# A helical minibinder against biotin carboxyl carrier protein

The starting design was an 88-residue minibinder that rested two helices against the biotin carboxyl carrier protein of acetyl-CoA carboxylase from Actinomycetes. Every structure and binding outcome described here was computed, not measured.

Target sequence, possibly a single domain of the protein: MSDTHTLKTSIPGIFYRRPSPSEPVYVEVGQEVATGDIVGLVEIMKSFHSVPSDLAGTVVRFLVEDGAEVSPGQDIVELARS

Starting binder: QSPEERRALRTLRLILKTVIENGMEEMPIEILENYGRNNIPGFEEESEEYEEKYGYASDEEMEELLEEMESPDEAALILLGWIKKRMQ

Backbone model:
């Protein structure tokens, strides 16, 4: 039985997997995260907003590409609950 | 019109859609004010003027305005003024 959850963005903008081009991604597929761990970043009008996990789990896959435009409520990351 | 300006205009249209569809005003105002203070000369005076001029536009009028805009700074001022009136 699938026990998965999707993380959503609350704001529109451009999604990034890493804090800056020269830094590693916040999380990798297969990595465990805790509630509050940052999984990505959304940029809008030169403002940057972290995307936190709302539960503890394991990253299954990213549903958007690095650099993609995202809308509020859009699914970003699929997690398997721990 | 630069790629950066086109991207900025696209994200402003996303903000407009967010306000219309989700009723979210406070976060967009914070974003746009930060942008204006850092990027628009005379922002405080311009913001007041644009609020008076565009604050009563309908959702449909705003969609048309932002679709036609070529200046991200002007679009940001228009959108901010409009959103601020919705909060009042």

On binder helix 1, A8, T11, L12 and I15 covered the target's hydrophobic I44 and M45, while L14 and T18 met target prolines P12 and P72. Binder R7 and R10 formed salt bridges with target E43 and E69. On helix 2, M27 touched target I11, I31 lay against target I44, M45 and H49, and Y35 rested on target M45 and K46. Binder N39 hydrogen-bonded to that lysine.

Each variant was made from, and compared with, the best design so far, called the baseline.

## The helix faces around target M45 and the prolines

According to the model, M24->L + I31->S likely diminished binding. Binder loop residue M24 had only grazed target S10, and leucine found no stable partner. Serine at 31 exchanged isoleucine's packing against target I44, M45 and H49 for a hydrogen bond to S47. Lost hydrophobic cover was a plausible cause, although the edits were not separated.

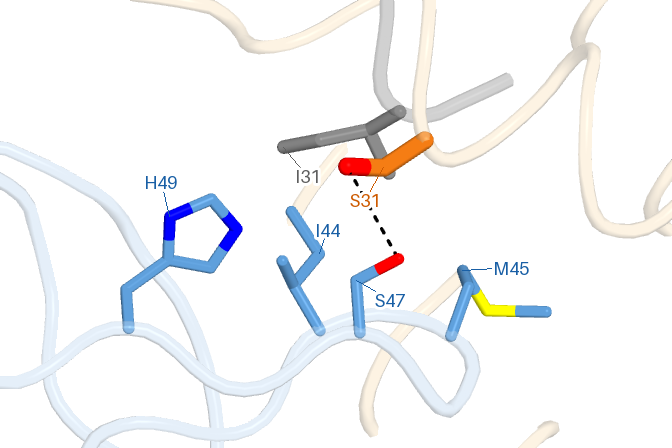
I31->S beside target I44, M45, S47 and H49, with the old side chain gray, the new one orange and target residues blue. Throughout, dashed lines are the polar contacts of just the one model drawn; some don't hold up in repeat predictions, and the text doesn't count them.

The predicted verdict on L12->F was a large setback. Leucine on helix 1 had rested against target M45, but with phenylalanine the binder could not be placed reliably. The rigid ring may have been too bulky, though there were no dependable contacts to confirm this.

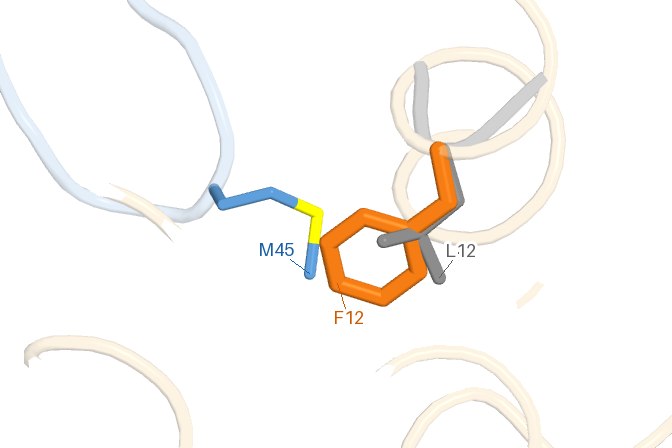
L12->F near target M45, with the variant laid onto the earlier design's pose.

Predicted binding after L14->Y + N34->E was worse than the baseline's. Binder L14 had lain against target P12, and N34 on helix 2 had just brushed target S47. The variant's placement was uncertain, so contacts could not show whether the larger ring or the new charge was responsible.

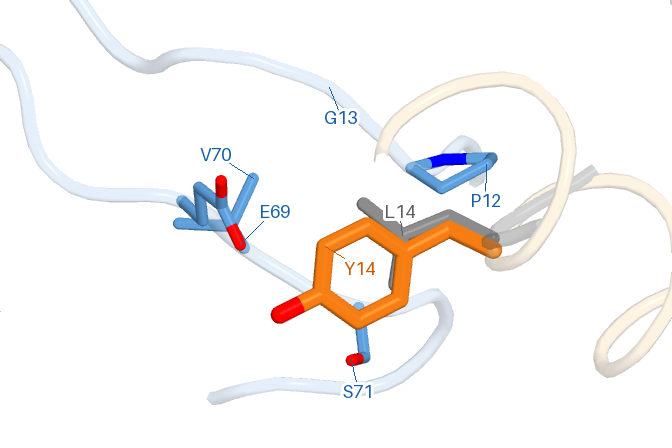
L14->Y overlaid on the earlier pose, near target P12, G13 and E69.

Once N34->Y + Y35->F was introduced, the modelled interaction weakened sharply. These neighbouring helix 2 edits added a ring near target S47 and removed the hydroxyl from the ring covering target M45 and K46. No trustworthy arrangement emerged, and neither edit could be blamed alone.

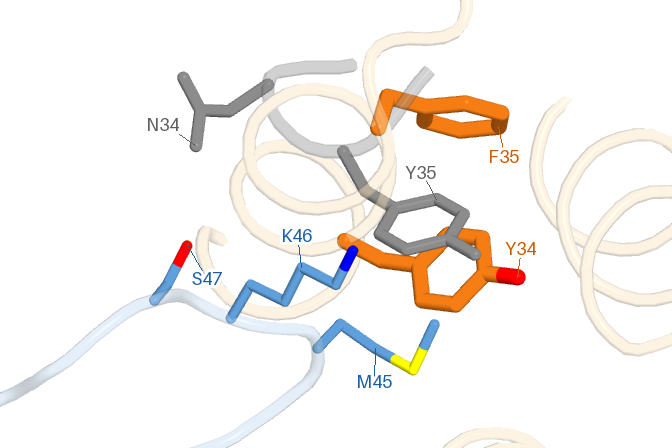
N34->Y + Y35->F overlaid on the earlier pose, beside target M45, K46 and S47.

The T18->S variant was predicted to be about as good a binder as the baseline. Serine kept threonine's contact with target P72, and binder I15 picked up target P12. Threonine's methyl group therefore seemed dispensable, but the edit was not kept, and the starting design remained the baseline.

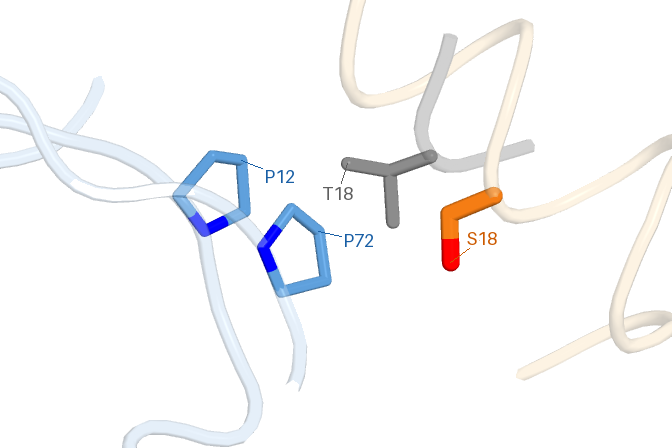
T18->S beside target P12 and P72.

In essence, A8->L + K53->E pushed predicted binding upward. Alanine on helix 1 had touched only target M45, whereas the longer leucine also reached K46, whose side chain is hydrocarbon up to its charged tip. Binder R10 and I15 gained packing against target E69 and M45 respectively, while binder N39 lost its packing against K46. Position 53, on helix 3, made no lasting target contact before or after. Leucine was thus the likelier contributor, although no variant isolated it. Both edits were carried into the new baseline.

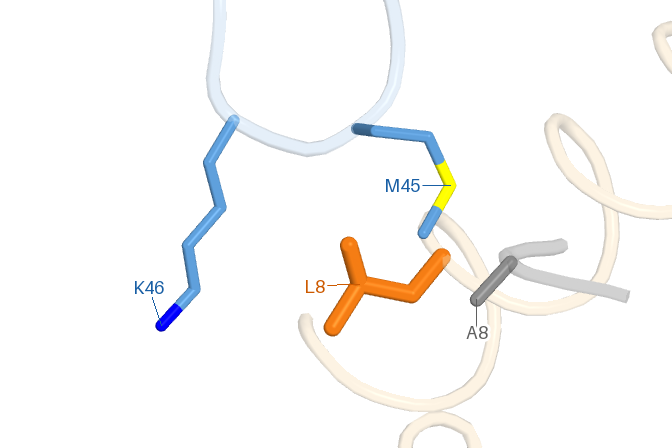
A8->L beside target M45 and K46.

## The side chains over target I44 and M45

The model indicated that I15->F likely diminished binding greatly. Isoleucine on helix 1 had spanned target I44 and M45, whereas phenylalanine lay against P12 and I44. Binder L8, L14 and M24 also lost their respective contacts with target K46, G13 and P72. Such scattered losses suggested that the ring had shifted the way the binder sat.

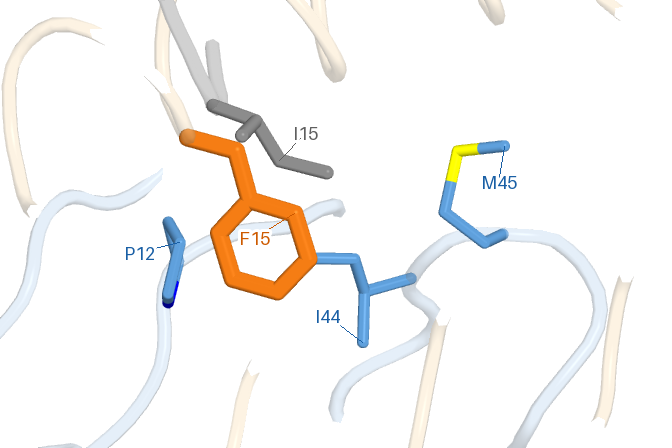
I15->F among target P12, I44 and M45.

For I15->Y, the computed result was a setback. Tyrosine held target I44 but not M45. Binder P28 replaced M27 against target I11, and binder N34 lost a hydrogen bond to target S47. With both rings giving up M45, position 15 appeared to suit a compact, branched side chain.

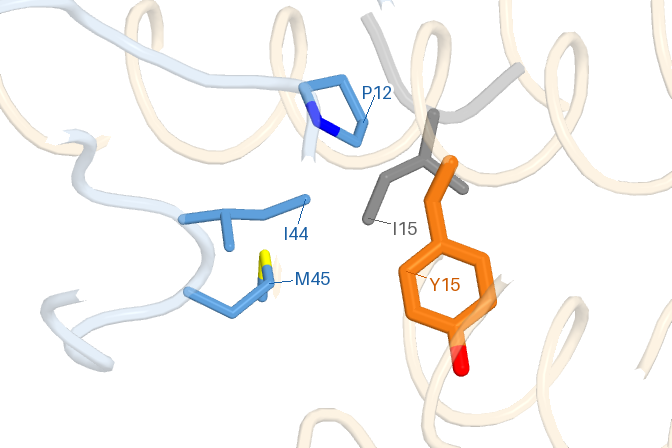
I15->Y among target P12, I44 and M45.

After L12->Y + I31->M, expected binding was far worse than the baseline's. Both original side chains had touched target M45, with I31 also covering I44, and the variant had no reliable docking arrangement. The result echoed L12->F and fitted poor tolerance of rings at 12, but the flexible methionine might also have contributed.

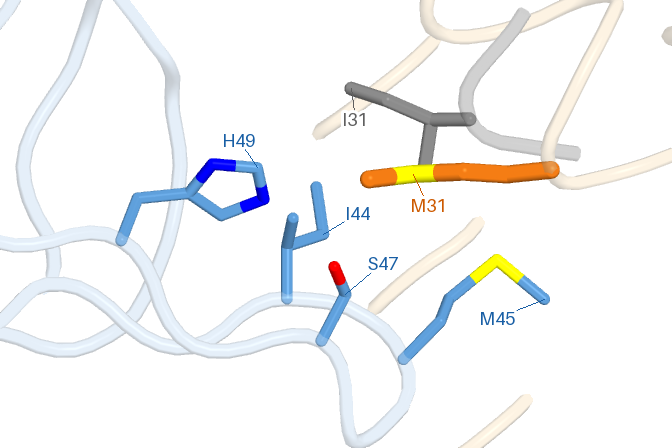
I31->M near target I44, M45, S47 and H49.

With T11->S in place, the predicted interaction strengthened. Threonine on helix 1 had touched target I14 and I44, while serine sat against M45 instead. Serine keeps the hydroxyl, drops a methyl group and generally fits a helix somewhat better. It may have let the helix settle more comfortably, though the contact swap alone did not explain the gain. This edit joined A8->L + K53->E in the baseline.

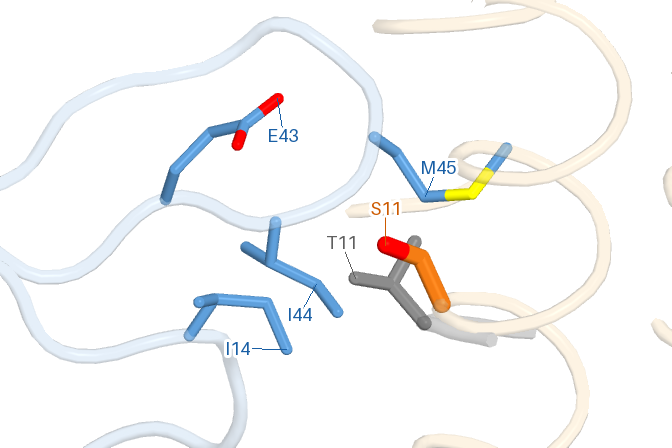
T11->S among target I14, E43, I44 and M45.

## The binder loop and helix 2

Against this target, the N34->E variant was modelled as roughly the baseline's equal. Asparagine had hydrogen-bonded to target S47, which glutamate only skimmed, so that bond seemed to matter little. The edit was not kept. Its neutrality pointed toward L14->Y as the trouble in their earlier pairing, albeit on a different baseline.

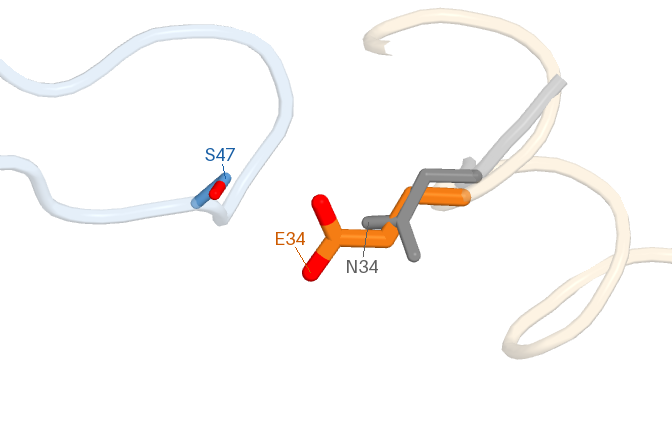
N34->E beside target S47.

Put simply, M24->Y pushed predicted binding downward. In this baseline, the loop methionine lay against target P72. Tyrosine made no persistent contact, and binder M27 also came off P72. A flexible chain probably followed the proline's surface more easily than a rigid ring could.

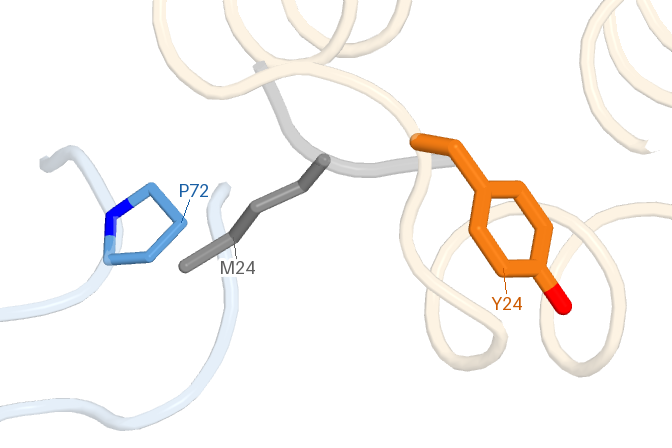
M24->Y beside target P72.

By the model's account, I31->Y likely diminished binding. Isoleucine had covered target I44 and M45. Tyrosine spread across target I11, I44, S47 and H49 and hydrogen-bonded to H49, but it left M45, as did binder S11. Although binder L32 gained contact with M45, the broader reach apparently did not compensate for the original fit.

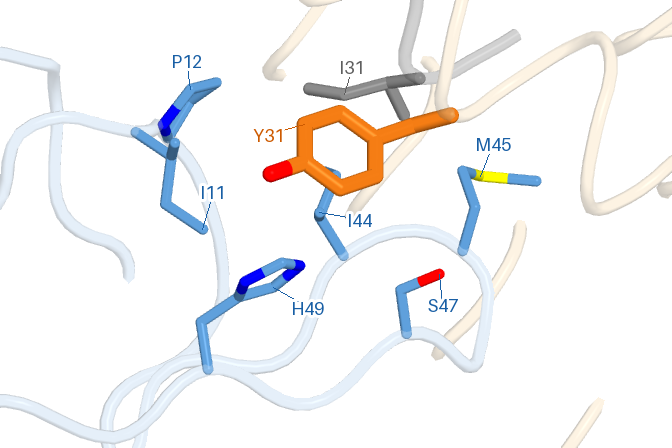
I31->Y among target I11, I44, M45, S47 and H49.

## The flanks at target E69, P72 and K46

In the predictions, R10->Y amounted to a large setback. Arginine on helix 1 had lain along target I14 and E69 and formed a salt bridge with the glutamate. Tyrosine still touched E69 and hydrogen-bonded to it, but lost both the charge pairing and I14. Arginine probably suited the site because it combines a long nonpolar stem with a positive tip.

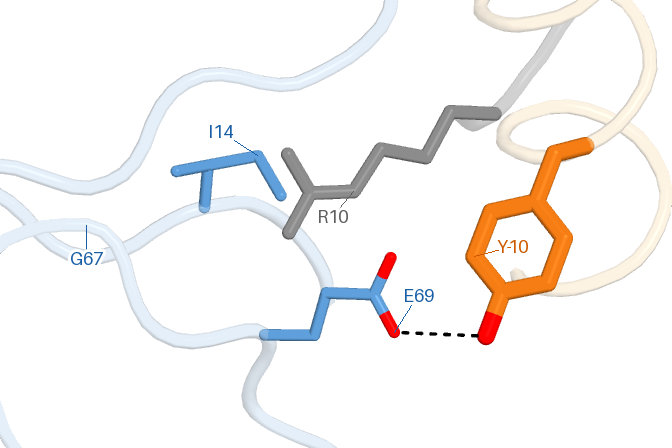
R10->Y beside target I14, G67 and E69.

Computed binding after T18->F fell below that of the baseline. The ring kept target P72 and added P12, but binder M24 and M27 both lost P72, and binder I15 lost target M45. Since serine had been tolerated, position 18 seemed to need a residue small enough to leave room for its neighbours.

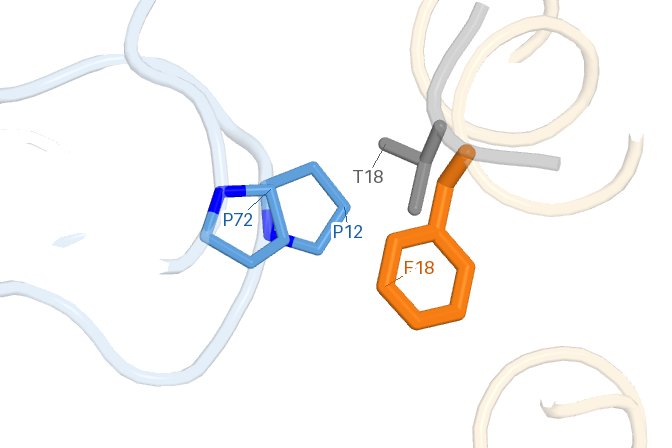
T18->F beside target P12 and P72.

Once Y35->Q was made, the modelled interaction weakened. Tyrosine on helix 2 had covered target M45 and K46, whereas glutamine reached only M45. Binder N34 and N39 also lost their hydrogen bonds to target S47 and K46. The broad ring may have supported the lysine's stem and steadied this stretch of the helix.

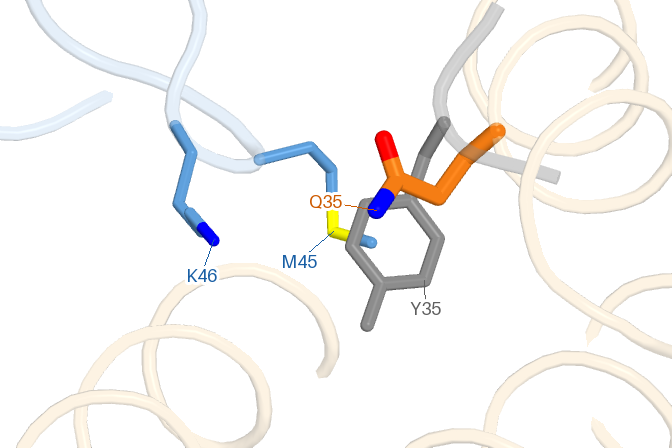
Y35->Q beside target M45 and K46.

## Across the two helices

The L14->V + L32->F variant was predicted to be a far worse binder than the baseline. Valine kept leucine's contacts with target G13 and E69 and added P12, while phenylalanine on helix 2 pressed against target M45, which L32 had scarcely reached. Elsewhere, binder M27 lost target I11, and N34 lost its bond to target S47. These contacts did not readily explain so large a drop, and neither edit was tested alone.

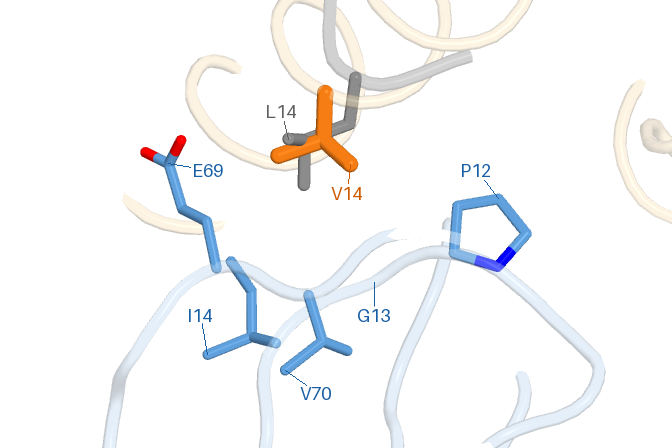
L14->V among target P12, G13, I14 and E69.

Overall, R10->L + Y35->E moved expected binding downward. Leucine preserved the packing against target I14 and E69 but could not form the salt bridge. Glutamate touched target M45 and, despite its complementary charge, did not pair with K46. Both losses agreed with the single edits at these positions, though their shares remained unknown.

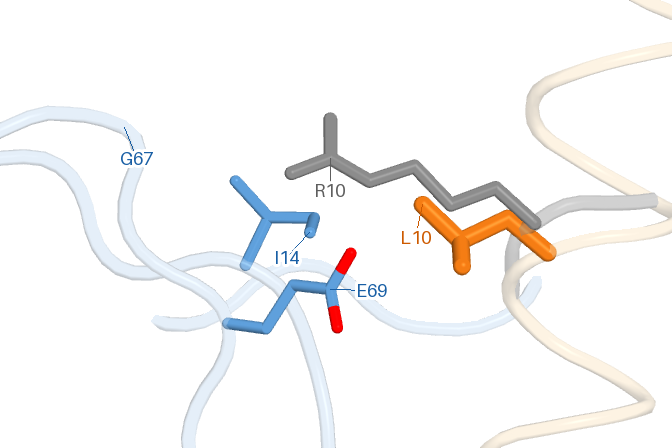
R10->L beside target I14, G67 and E69.

The model suggested that I31->H likely reduced binding. Histidine kept target I44 and hydrogen-bonded to H49, but gave up M45. As with serine and tyrosine here, a new hydrogen bond came with lost methionine packing, suggesting that the nonpolar fit mattered more.

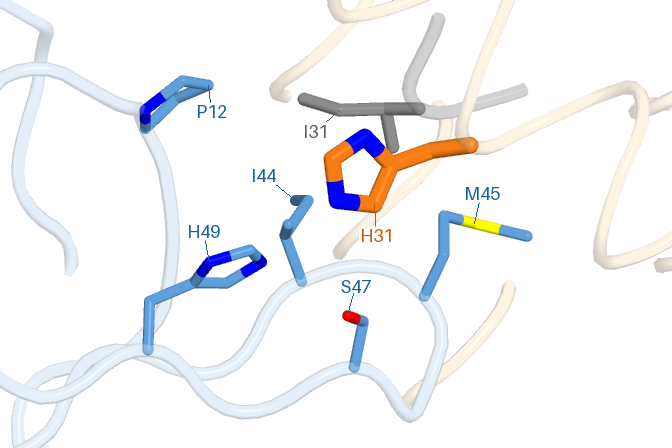
I31->H among target I44, M45, S47 and H49.

## The whole interface

The best design overall carried A8->L + T11->S + K53->E. It was predicted to bind far better than the starting design, and its interface was modelled with confidence.

Final binder: QSPEERRLLRSLRLILKTVIENGMEEMPIEILENYGRNNIPGFEEESEEYEEEYGYASDEEMEELLEEMESPDEAALILLGWIKKRMQ

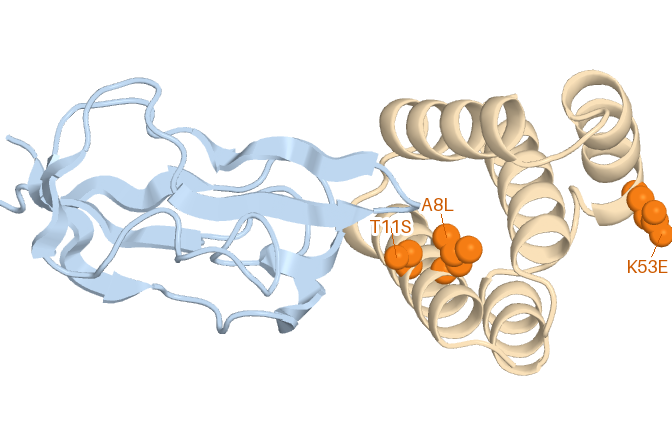
The final complex, with the target pale blue, the binder pale orange and the side chains changed by A8->L + T11->S + K53->E as orange spheres.

The predictions favored a close, largely nonpolar fit around target I44, M45 and the stem of K46. On the binder, that meant leucine at 12, isoleucine at 15 and 31, tyrosine at 35, a small serine at 11 and probably leucine at 8. On the flanks, they favored arginine at 10 to pair with target E69, and a flexible methionine at 24 with a small residue at 18 beside target P72. Leucine at 14 seemed best retained, though it was changed only alongside other edits, while position 34 accepted either asparagine or glutamate.

The predictions disfavored new aromatic rings at binder positions 10, 12, 15, 18, 24 and 31, loss of the salt bridge to target E69, and hydrogen bonds gained at the cost of packing against target M45.